# A nanobody against a Bifidobacterium DUF3168 protein

The starting design is a 120-residue nanobody that sits across helices and loops of its target, a DUF3168 domain-containing protein from Bifidobacterium. Numbering is sequential along each chain, not by an antibody scheme.

Target: MTPSFPGADPSDMLFRLLSAALPGVDVGWDMPSGDGPKCLIILSPGTCPTPITQHMTVSLSCYATQPDGSCDWVAAAGMFSDGVRALLSHRKTRPLVDAAIQSGPIRRHDGQLGIDYAYGEVLLTVATR

Starting design: EVQLVESGGGLVQAGGSLRLSCAASGFTVSSHPTTWYRQAPGKEREWVAAIQASGTTNYADSVKGRFTISRDNSKNTVYLQMNSLKPEDTAVYYCNVVMIYDDGELDTYWGQGTQVTVSS

Predicted structure:
């Protein structure tokens, strides 16, 4: 069992920030079951580049559909862009000390839903206290 | 100070159209999402439509295809064009913004609302 190191948990701040940036979008840590636009977020811990900071990656998976159920790419990519803009604009809001885009938007296919979505990752640096 | 002022409500017959306006001050509509909600008597406030900073729009299923949200950045104003109005669209319509400040605090701002009444 690896000892856990104290890092501030950014989850509540990330959820509130992304929900505010994406009104009408079902933002969550688990895939929503509804038919409306969705932004699935996953937070993954990473390395500790200094004794008082930790890298974390947050991925955004943004889903939007046309009336026929096919992917609305422009809307999905716009959703991703708005989420990233919000994170970068608040990259120094506690507990974050930095945020930088790593990738995206990349068009990917969700085999469970049978639709494409916009995917990308943001590198976060959080304070350990 | 952040303020939102709705206008353009009124009485209209079913099948008619109205255009609501939300004049914003204290922020720019091009940099913050702006949202329309509505509340009918005896019902909970219901999300209607949103326009994001990117210009991407989203709609509740009950209004999709009939309502269009848009903005005019030069006038710092958001609009809701409502076509093919039905009696069930009768409500007070509110615009809304959530401001995110540097310390992570969120403040929610509402206008005072504008009444839309659709007669059969």
């Amino acid at each position: 069992m690896t000892p856990s190191f104290p890092g501030a948990d950014p989850s509540d701040m990330l959820f509130r920030l992304l929900s505010a940036a994406l009104p009408g979008v079902d933002v969550g840590w688990d895939m929503p079951s509804g038919d409306g636009p969705k932004c699935l977020i996953i937070l993954s811990p990473g390395t500790c580049p200094t004794p008082i900071t930790q890298h974390m990656t947050v991925s955004l998976s943004c889903y939007a559909t046309q009336p026929d159920g096919s992917c609305d790419w422009v809307a999905a990519a716009g959703m991703f862009s708005d989420g990233v803009r919000a994170l970068l604009s608040h990259r120094k809001t506690r507990p974050l000390v930095d945020a930088a885009i790593q990738s995206g938007p990349i068009r990917r296919h969700d085999g469970q839903l049978g639709i494409d979505y916009a995917y990308g990752e943001v590198l976060l640096t959080v304070a350990t206290r | 100070e952040v303020q939102l002022v709705e206008s353009g409500g009124g009485l209209v017959q079913a099948g008619g159209s109205l255009r609501l306006s939300c004049a914003a001050s204290g922020f720019t509509v091009s940099s913050h999402p702006t949202t329309w909600y509505r509340q009918a008597p005896g019902k909970e406030r219901e999300w209607v439509a949103a326009i994001q900073a990117s210009g991407t729009t989203n709609y509740a299923d009950s209004v999709k295809g009939r309502f269009t949200i848009s903005r005019d950045n030069s006038k710092n104003t958001v609009y809701l064009q409502m076509n093919s109005l039905k009696p069930e669209d009768t409500a007070v319509y509110y615009c809304n913004v959530v401001m995110i400040y540097d310390d992570g605090e969120l403040d929610t701002y509402w206008g005072q609302g504008t009444q839309v009444t659709v007669s059969s």

P33 in CDR1, A50 in CDR2 and framework W47 cover the target's A21, P23 and G24, where a helix runs into a loop. Further along CDR2, S54 hydrogen-bonds to target D82 and T56 rests on target A75, both helical residues. CDR3 lays V98, I100 and L106 against the target's R16, L17 and A20, and reaches its H90 and T93.

Every structure and outcome here is a computer prediction, not a laboratory measurement. Each trial makes one or two swaps in the template, meaning the best design so far.

## CDR2 and its neighbors

Trial 1 makes A50L in CDR2. Against the template, the variant loses heavily on predicted affinity. A50 lies against target P23, and with leucine the binder has no reliable placement. The likely reason is that this spot has room for a methyl group but little more.

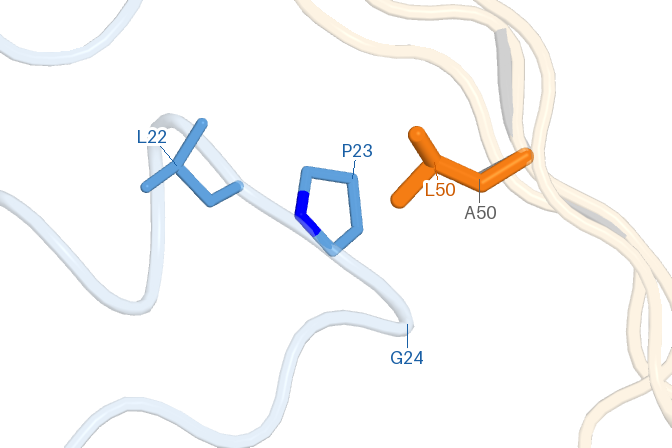
A50L, laid onto the template's pose near target L22, P23 and G24, with the old side chain gray, the new one orange and target residues blue. These views use one predicted model apiece and draw its polar contacts as dashes; the text goes by what most predictions agree on, which may be fewer bonds.

Trial 2 pairs S54I in CDR2 with Y101D in CDR3. Their predicted effect is to reduce binding. Isoleucine touches target G78 and D82 and keeps the backbone hydrogen bond to D82, but lacks serine's hydroxyl to bond with that carboxylate. Y101 only grazes target H90 and T93; aspartate grazes T93 alone, and neighboring D102 loses its backbone bond to T93. Either swap could be responsible.

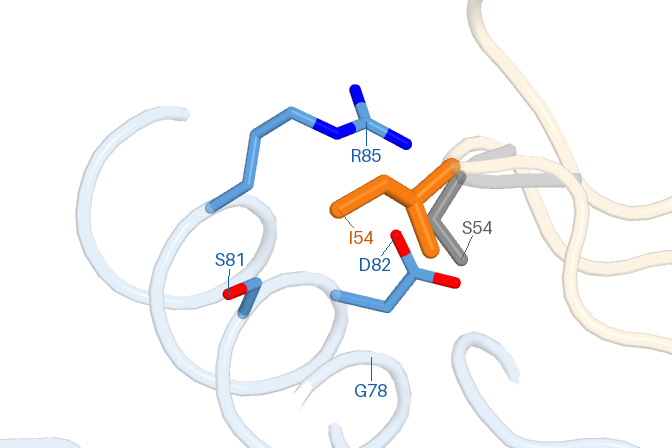
S54I beside target G78, S81, D82 and R85.

Trial 3 combines A53L and S54F in CDR2. They leave the nanobody a much weaker binder in the prediction. In the template, A53 brushes target D82 and R85 while S54 bonds to D82; the variant has no dependable pose. Two large hydrophobic side chains may crowd this charged helix face, though their effects cannot be separated.

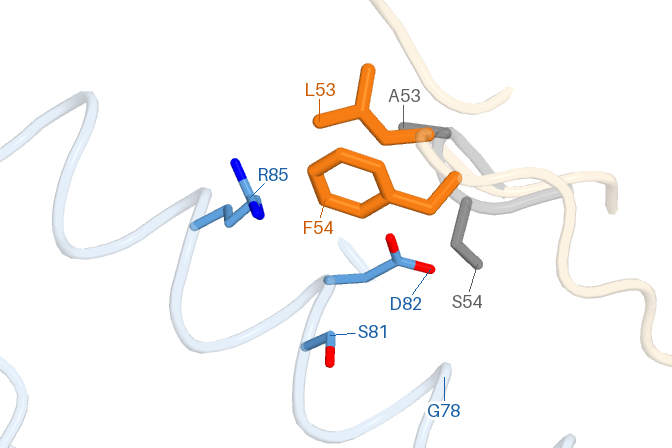
S54F and A53L near target G78, D82 and R85.

Trial 4 makes N58G in CDR2. Carrying it, the binder forms a modelled interaction weaker than the template's. Asparagine lightly touches target P23, V25 and P37, whereas glycine holds no lasting contact. Even that light touch may matter, or glycine may loosen the binder's strand.

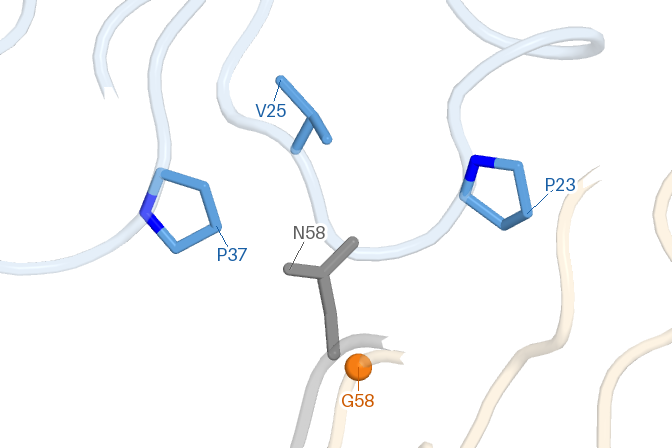
N58G near target P23, V25 and P37.

Trial 5 joins P33A in CDR1 with S54D in CDR2. The variant loses to the template by a wide margin on predicted affinity. P33 normally covers target A21 and P23, and S54 bonds to target D82, but no trustworthy pose emerges after the swaps. An aspartate facing D82 plausibly brings charge repulsion, although this trial does not isolate it.

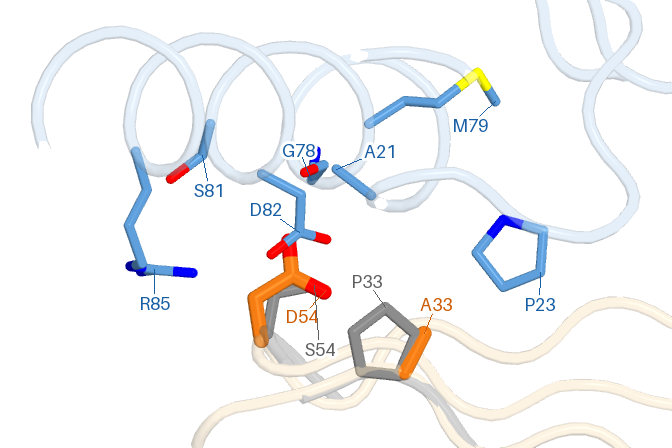
P33A and S54D, laid onto the template's pose near target A21, P23, D82 and R85.

## The CDR3 and CDR2 patches

Trial 6 makes I100T and G104Q, both in CDR3. What they are expected to do to binding is reduce it. I100 packs against target L17, A20 and H90, and its backbone bonds to H90; threonine retains only the H90 packing. Glutamine reaches target M13, where glycine skims target R16 and T93. Lost hydrophobic cover at position 100 is a reasonable explanation, but the pairing leaves it unproven.

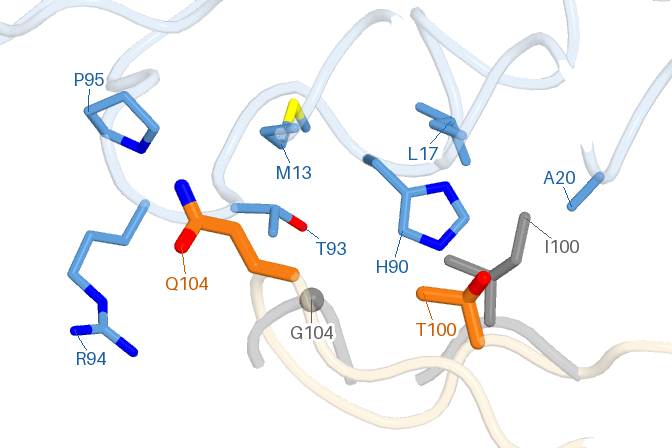
I100T and G104Q among target M13, L17, A20, H90 and T93.

Trial 7 combines Q52T and S54G in CDR2. They leave the nanobody a much stronger predicted binder. Q52 brushes a broad stretch of the target, including L22, P23, M79 and D82, without settling on any of it. The shorter threonine packs against D82 and hydrogen-bonds to it. G54 gives up the side-chain bond to D82 but keeps the backbone one, and in CDR3 the backbone of D102 switches from target T93 to the backbone of R94. A well-placed hydroxyl at 52 probably helps, though the credit belongs to the pair. This variant becomes the template.

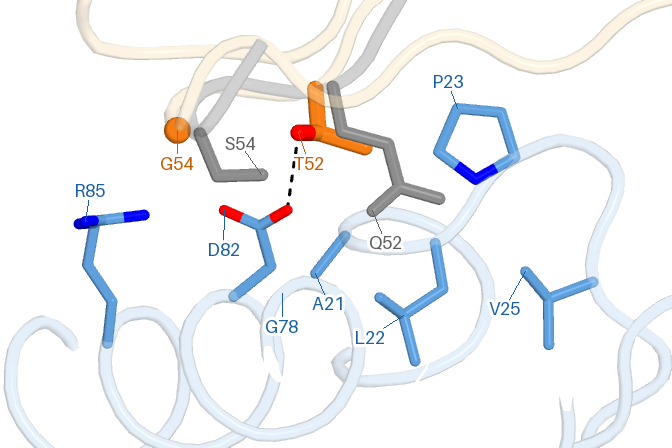
Q52T and S54G near target L22, P23, G78 and D82.

Trial 8 makes D102H and G104Y in CDR3. With them, the binder's computed interaction is weaker than the template's. Histidine has no stable contact to replace D102's backbone bond with target R94. Tyrosine lies against target M13, in place of G104's backbone bond to target R16, and binder T56 picks up target A75. The new packing apparently fails to repay the lost backbone bonds.

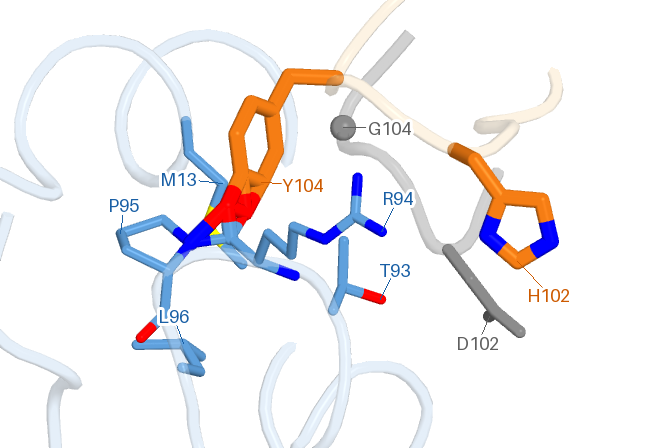
G104Y and D102H near target M13, T93, R94 and P95.

## CDR2 along the D82 helix and P23 loop

Trial 9 makes A53I. Against the template, it loses on predicted affinity. Alanine only skims target D82 and R85, while isoleucine packs against R85, and binder I100 gains contact with target A20. These added contacts do not explain the loss; a bulky, branched residue may strain the CDR2 turn.

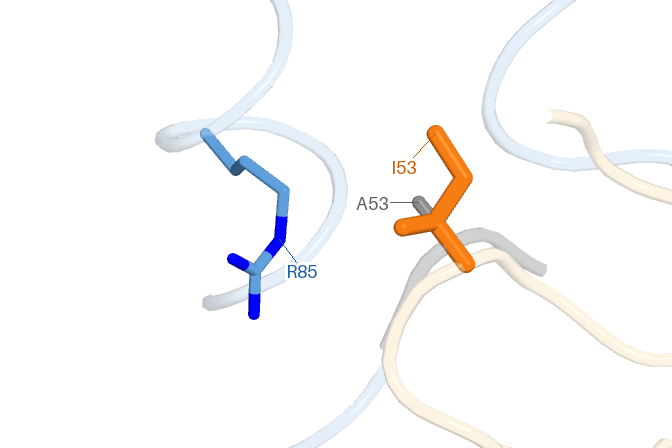
A53I beside target R85.

Trial 10 makes G54A. Its predicted effect is to reduce binding. The backbone bond to target D82 survives, and binder A53 now presses on target R85, so the contacts offer no clear cause. Perhaps a methyl group costs glycine's flexibility without supplying a hydrogen bond in return.

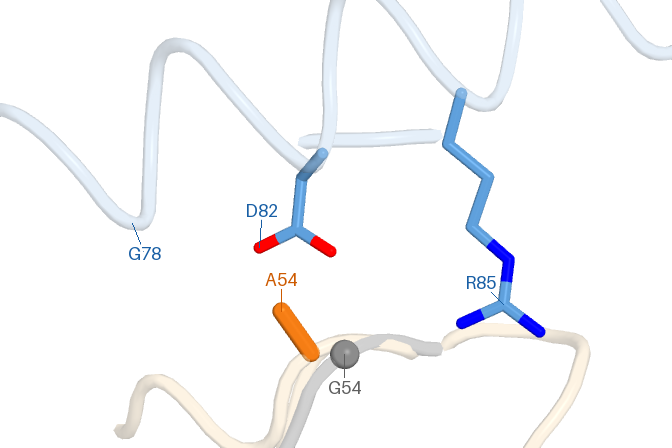
G54A near target G78, D82 and R85.

Trial 11 makes T56V. It leaves the nanobody a stronger binder, as modelled. Threonine sits loosely by target G78 and D82, whereas valine packs onto G78, and binder T52 gains contact with target L22. The swap replaces a hydroxyl with a methyl at nearly constant size, which suggests that the helix surface exposed at G78 prefers a nonpolar partner. T56V is carried forward.

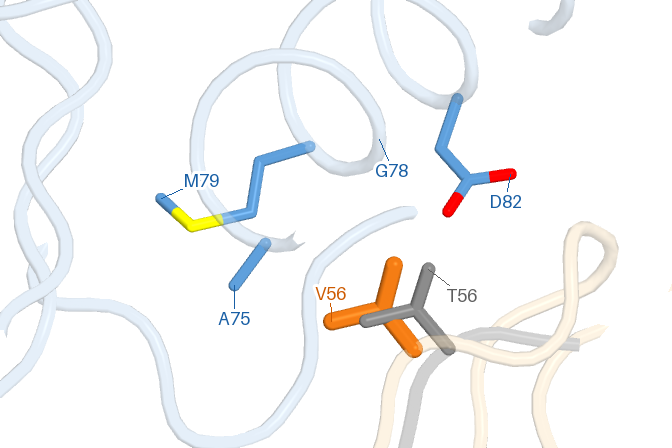
T56V near target A75, G78, M79 and D82.

Trial 12 pairs G54S with N58T. Carrying them, the binder forms a predicted interaction stronger than the template's. The restored serine keeps the backbone bond to target D82, adds a side-chain bond to it, and both touches target G78 and bonds to its backbone. T58 does what N58 does in this template, bonding to the backbone of target P23 and resting on G24. Binder V56 also spreads onto target A75 and M79. The new contacts point toward serine, but neither swap is tested alone. Both enter the template.

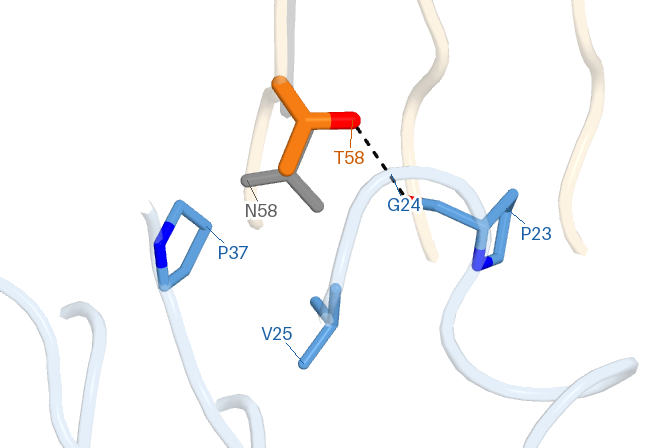
N58T beside target P23, G24, V25 and P37.

## Contacts across the three loops

Trial 13 combines P33I in CDR1 with D102N in CDR3. Against the template, the variant loses on predicted affinity. Isoleucine covers target A21 and P23 as proline does, but asparagine drops D102's backbone bond to target T93 and finds no steady substitute. Binder Y101 gains contacts with target D82 and R85, and I100 with target A21, while T52 leaves target L22 and L106 leaves target R16. This suggests a less favorable seating of the loops, which either swap could cause.

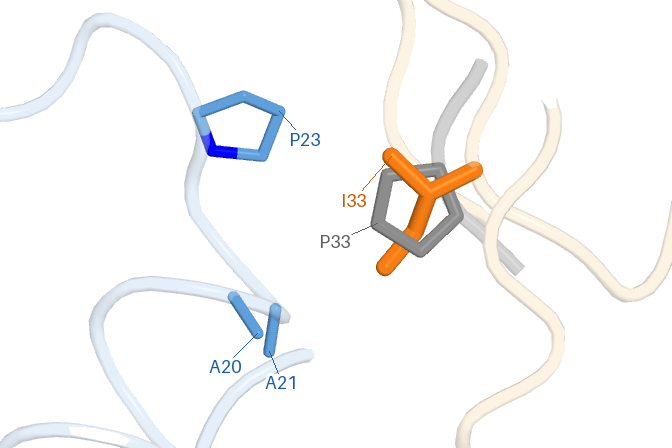
P33I beside target A20, A21 and P23.

Trial 14 makes T52L in CDR2 and L106D in CDR3. Together they do essentially nothing to predicted binding. Leucine trades T52's hydrogen bond to target D82 for wider packing over L22, P23 and D82. Aspartate turns packing against target R16 into a salt bridge. Binder V56 loses target M79, I100 loses target A20, and D102 shifts from target T93 to R94. Gains and losses may cancel, and the template stays.

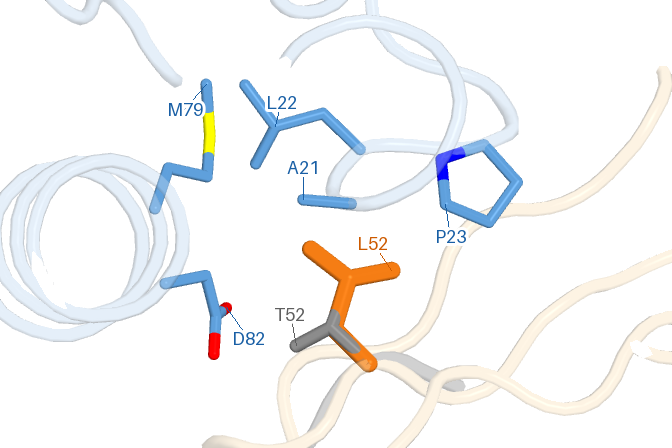
T52L among target A21, L22, P23, M79 and D82.

Trial 15 pairs S54T in CDR2 with L106I in CDR3. They leave the nanobody about as good a binder in the prediction. Threonine preserves serine's hydrogen bonds to target G78 and D82, with its packing moving from G78 to D82, which binder T52 also presses against. Isoleucine rests on target R16 as leucine does. Both swaps conserve the chemistry, which fits the tie, and neither is kept.

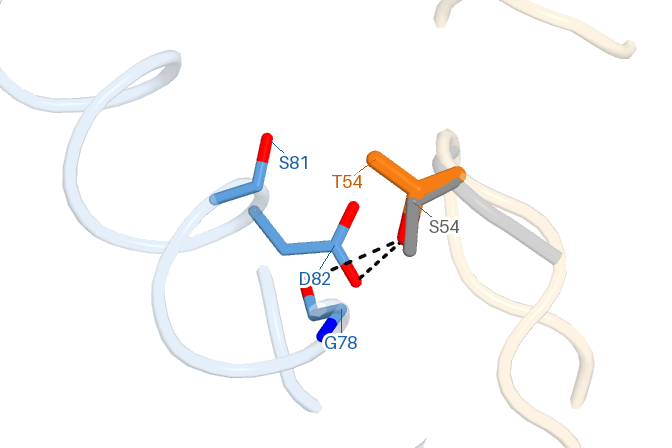
S54T near target G78, S81 and D82.

Trial 16 combines P33A in CDR1 with L106F in CDR3. The resulting modelled interaction roughly matches the template's. Alanine keeps target P23 but lets go of A21, while phenylalanine extends from target R16 to L17. Binder T52 gains packing on target D82, I100 loses target A20, and D102 again moves from target T93 to R94. The template is unchanged. Since P33A is tolerated here, S54D becomes the likelier culprit in trial 5, although the backgrounds differ.

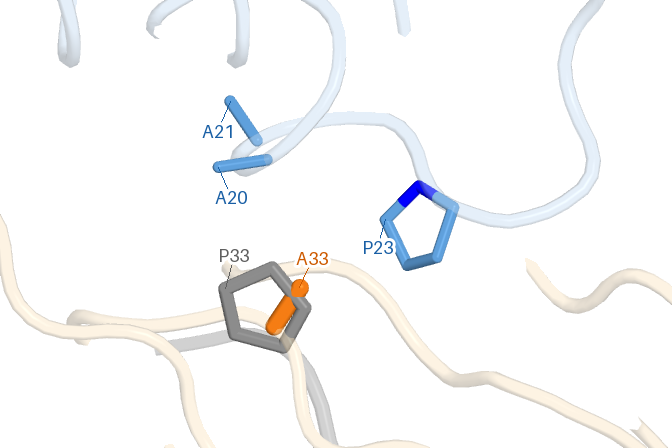
P33A near target A20, A21 and P23.

## The whole interface

The best design comes from trial 12 and differs from the start by Q52T, T56V and N58T, with serine back at 54. It is predicted to bind far better than the start, and its interface is modelled with confidence.

Final design: EVQLVESGGGLVQAGGSLRLSCAASGFTVSSHPTTWYRQAPGKEREWVAAITASGVTTYADSVKGRFTISRDNSKNTVYLQMNSLKPEDTAVYYCNVVMIYDDGELDTYWGQGTQVTVSS

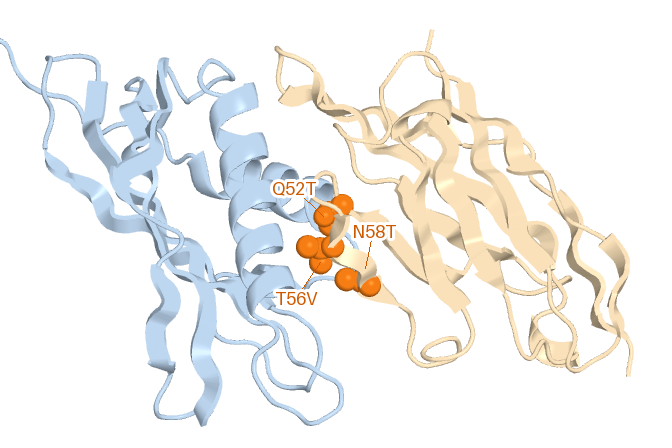
The final complex, with the target pale blue, the binder pale orange and the side chains that differ from the start as orange spheres.

The predictions favor a compact CDR2 fitted to the target's D82 helix and P23 loop. Threonine at 52 bonds to D82 and touches L22, although leucine ties in one pairing. Position 54 suits a small hydroxyl residue, serine or threonine, that bonds to D82 and the G78 backbone; glycine also serves, and does better than alanine. Position 56 favors valine over threonine against target A75, G78 and M79. Position 58 suits a small polar side chain that reaches the P23 backbone, and alanine is the favored residue among those tried at 50 and 53.

Around this core, the favored design keeps P33 and W47 over the target's A21 to G24 stretch, and the backbone of S30 bonds to target R85. In CDR3 it retains hydrophobic I100 against target L17, A20 and H90, and D102 with its backbone near target T93 and R94. Position 106, facing target R16, appears permissive in paired swaps.

The predictions argue against bulk at 50 and 53, alanine at 54 and glycine at 58. Less certainly, because the swaps come in pairs, they disfavor large or acidic residues at 54, a smaller polar residue at 100, replacing D102, and enlarging G104.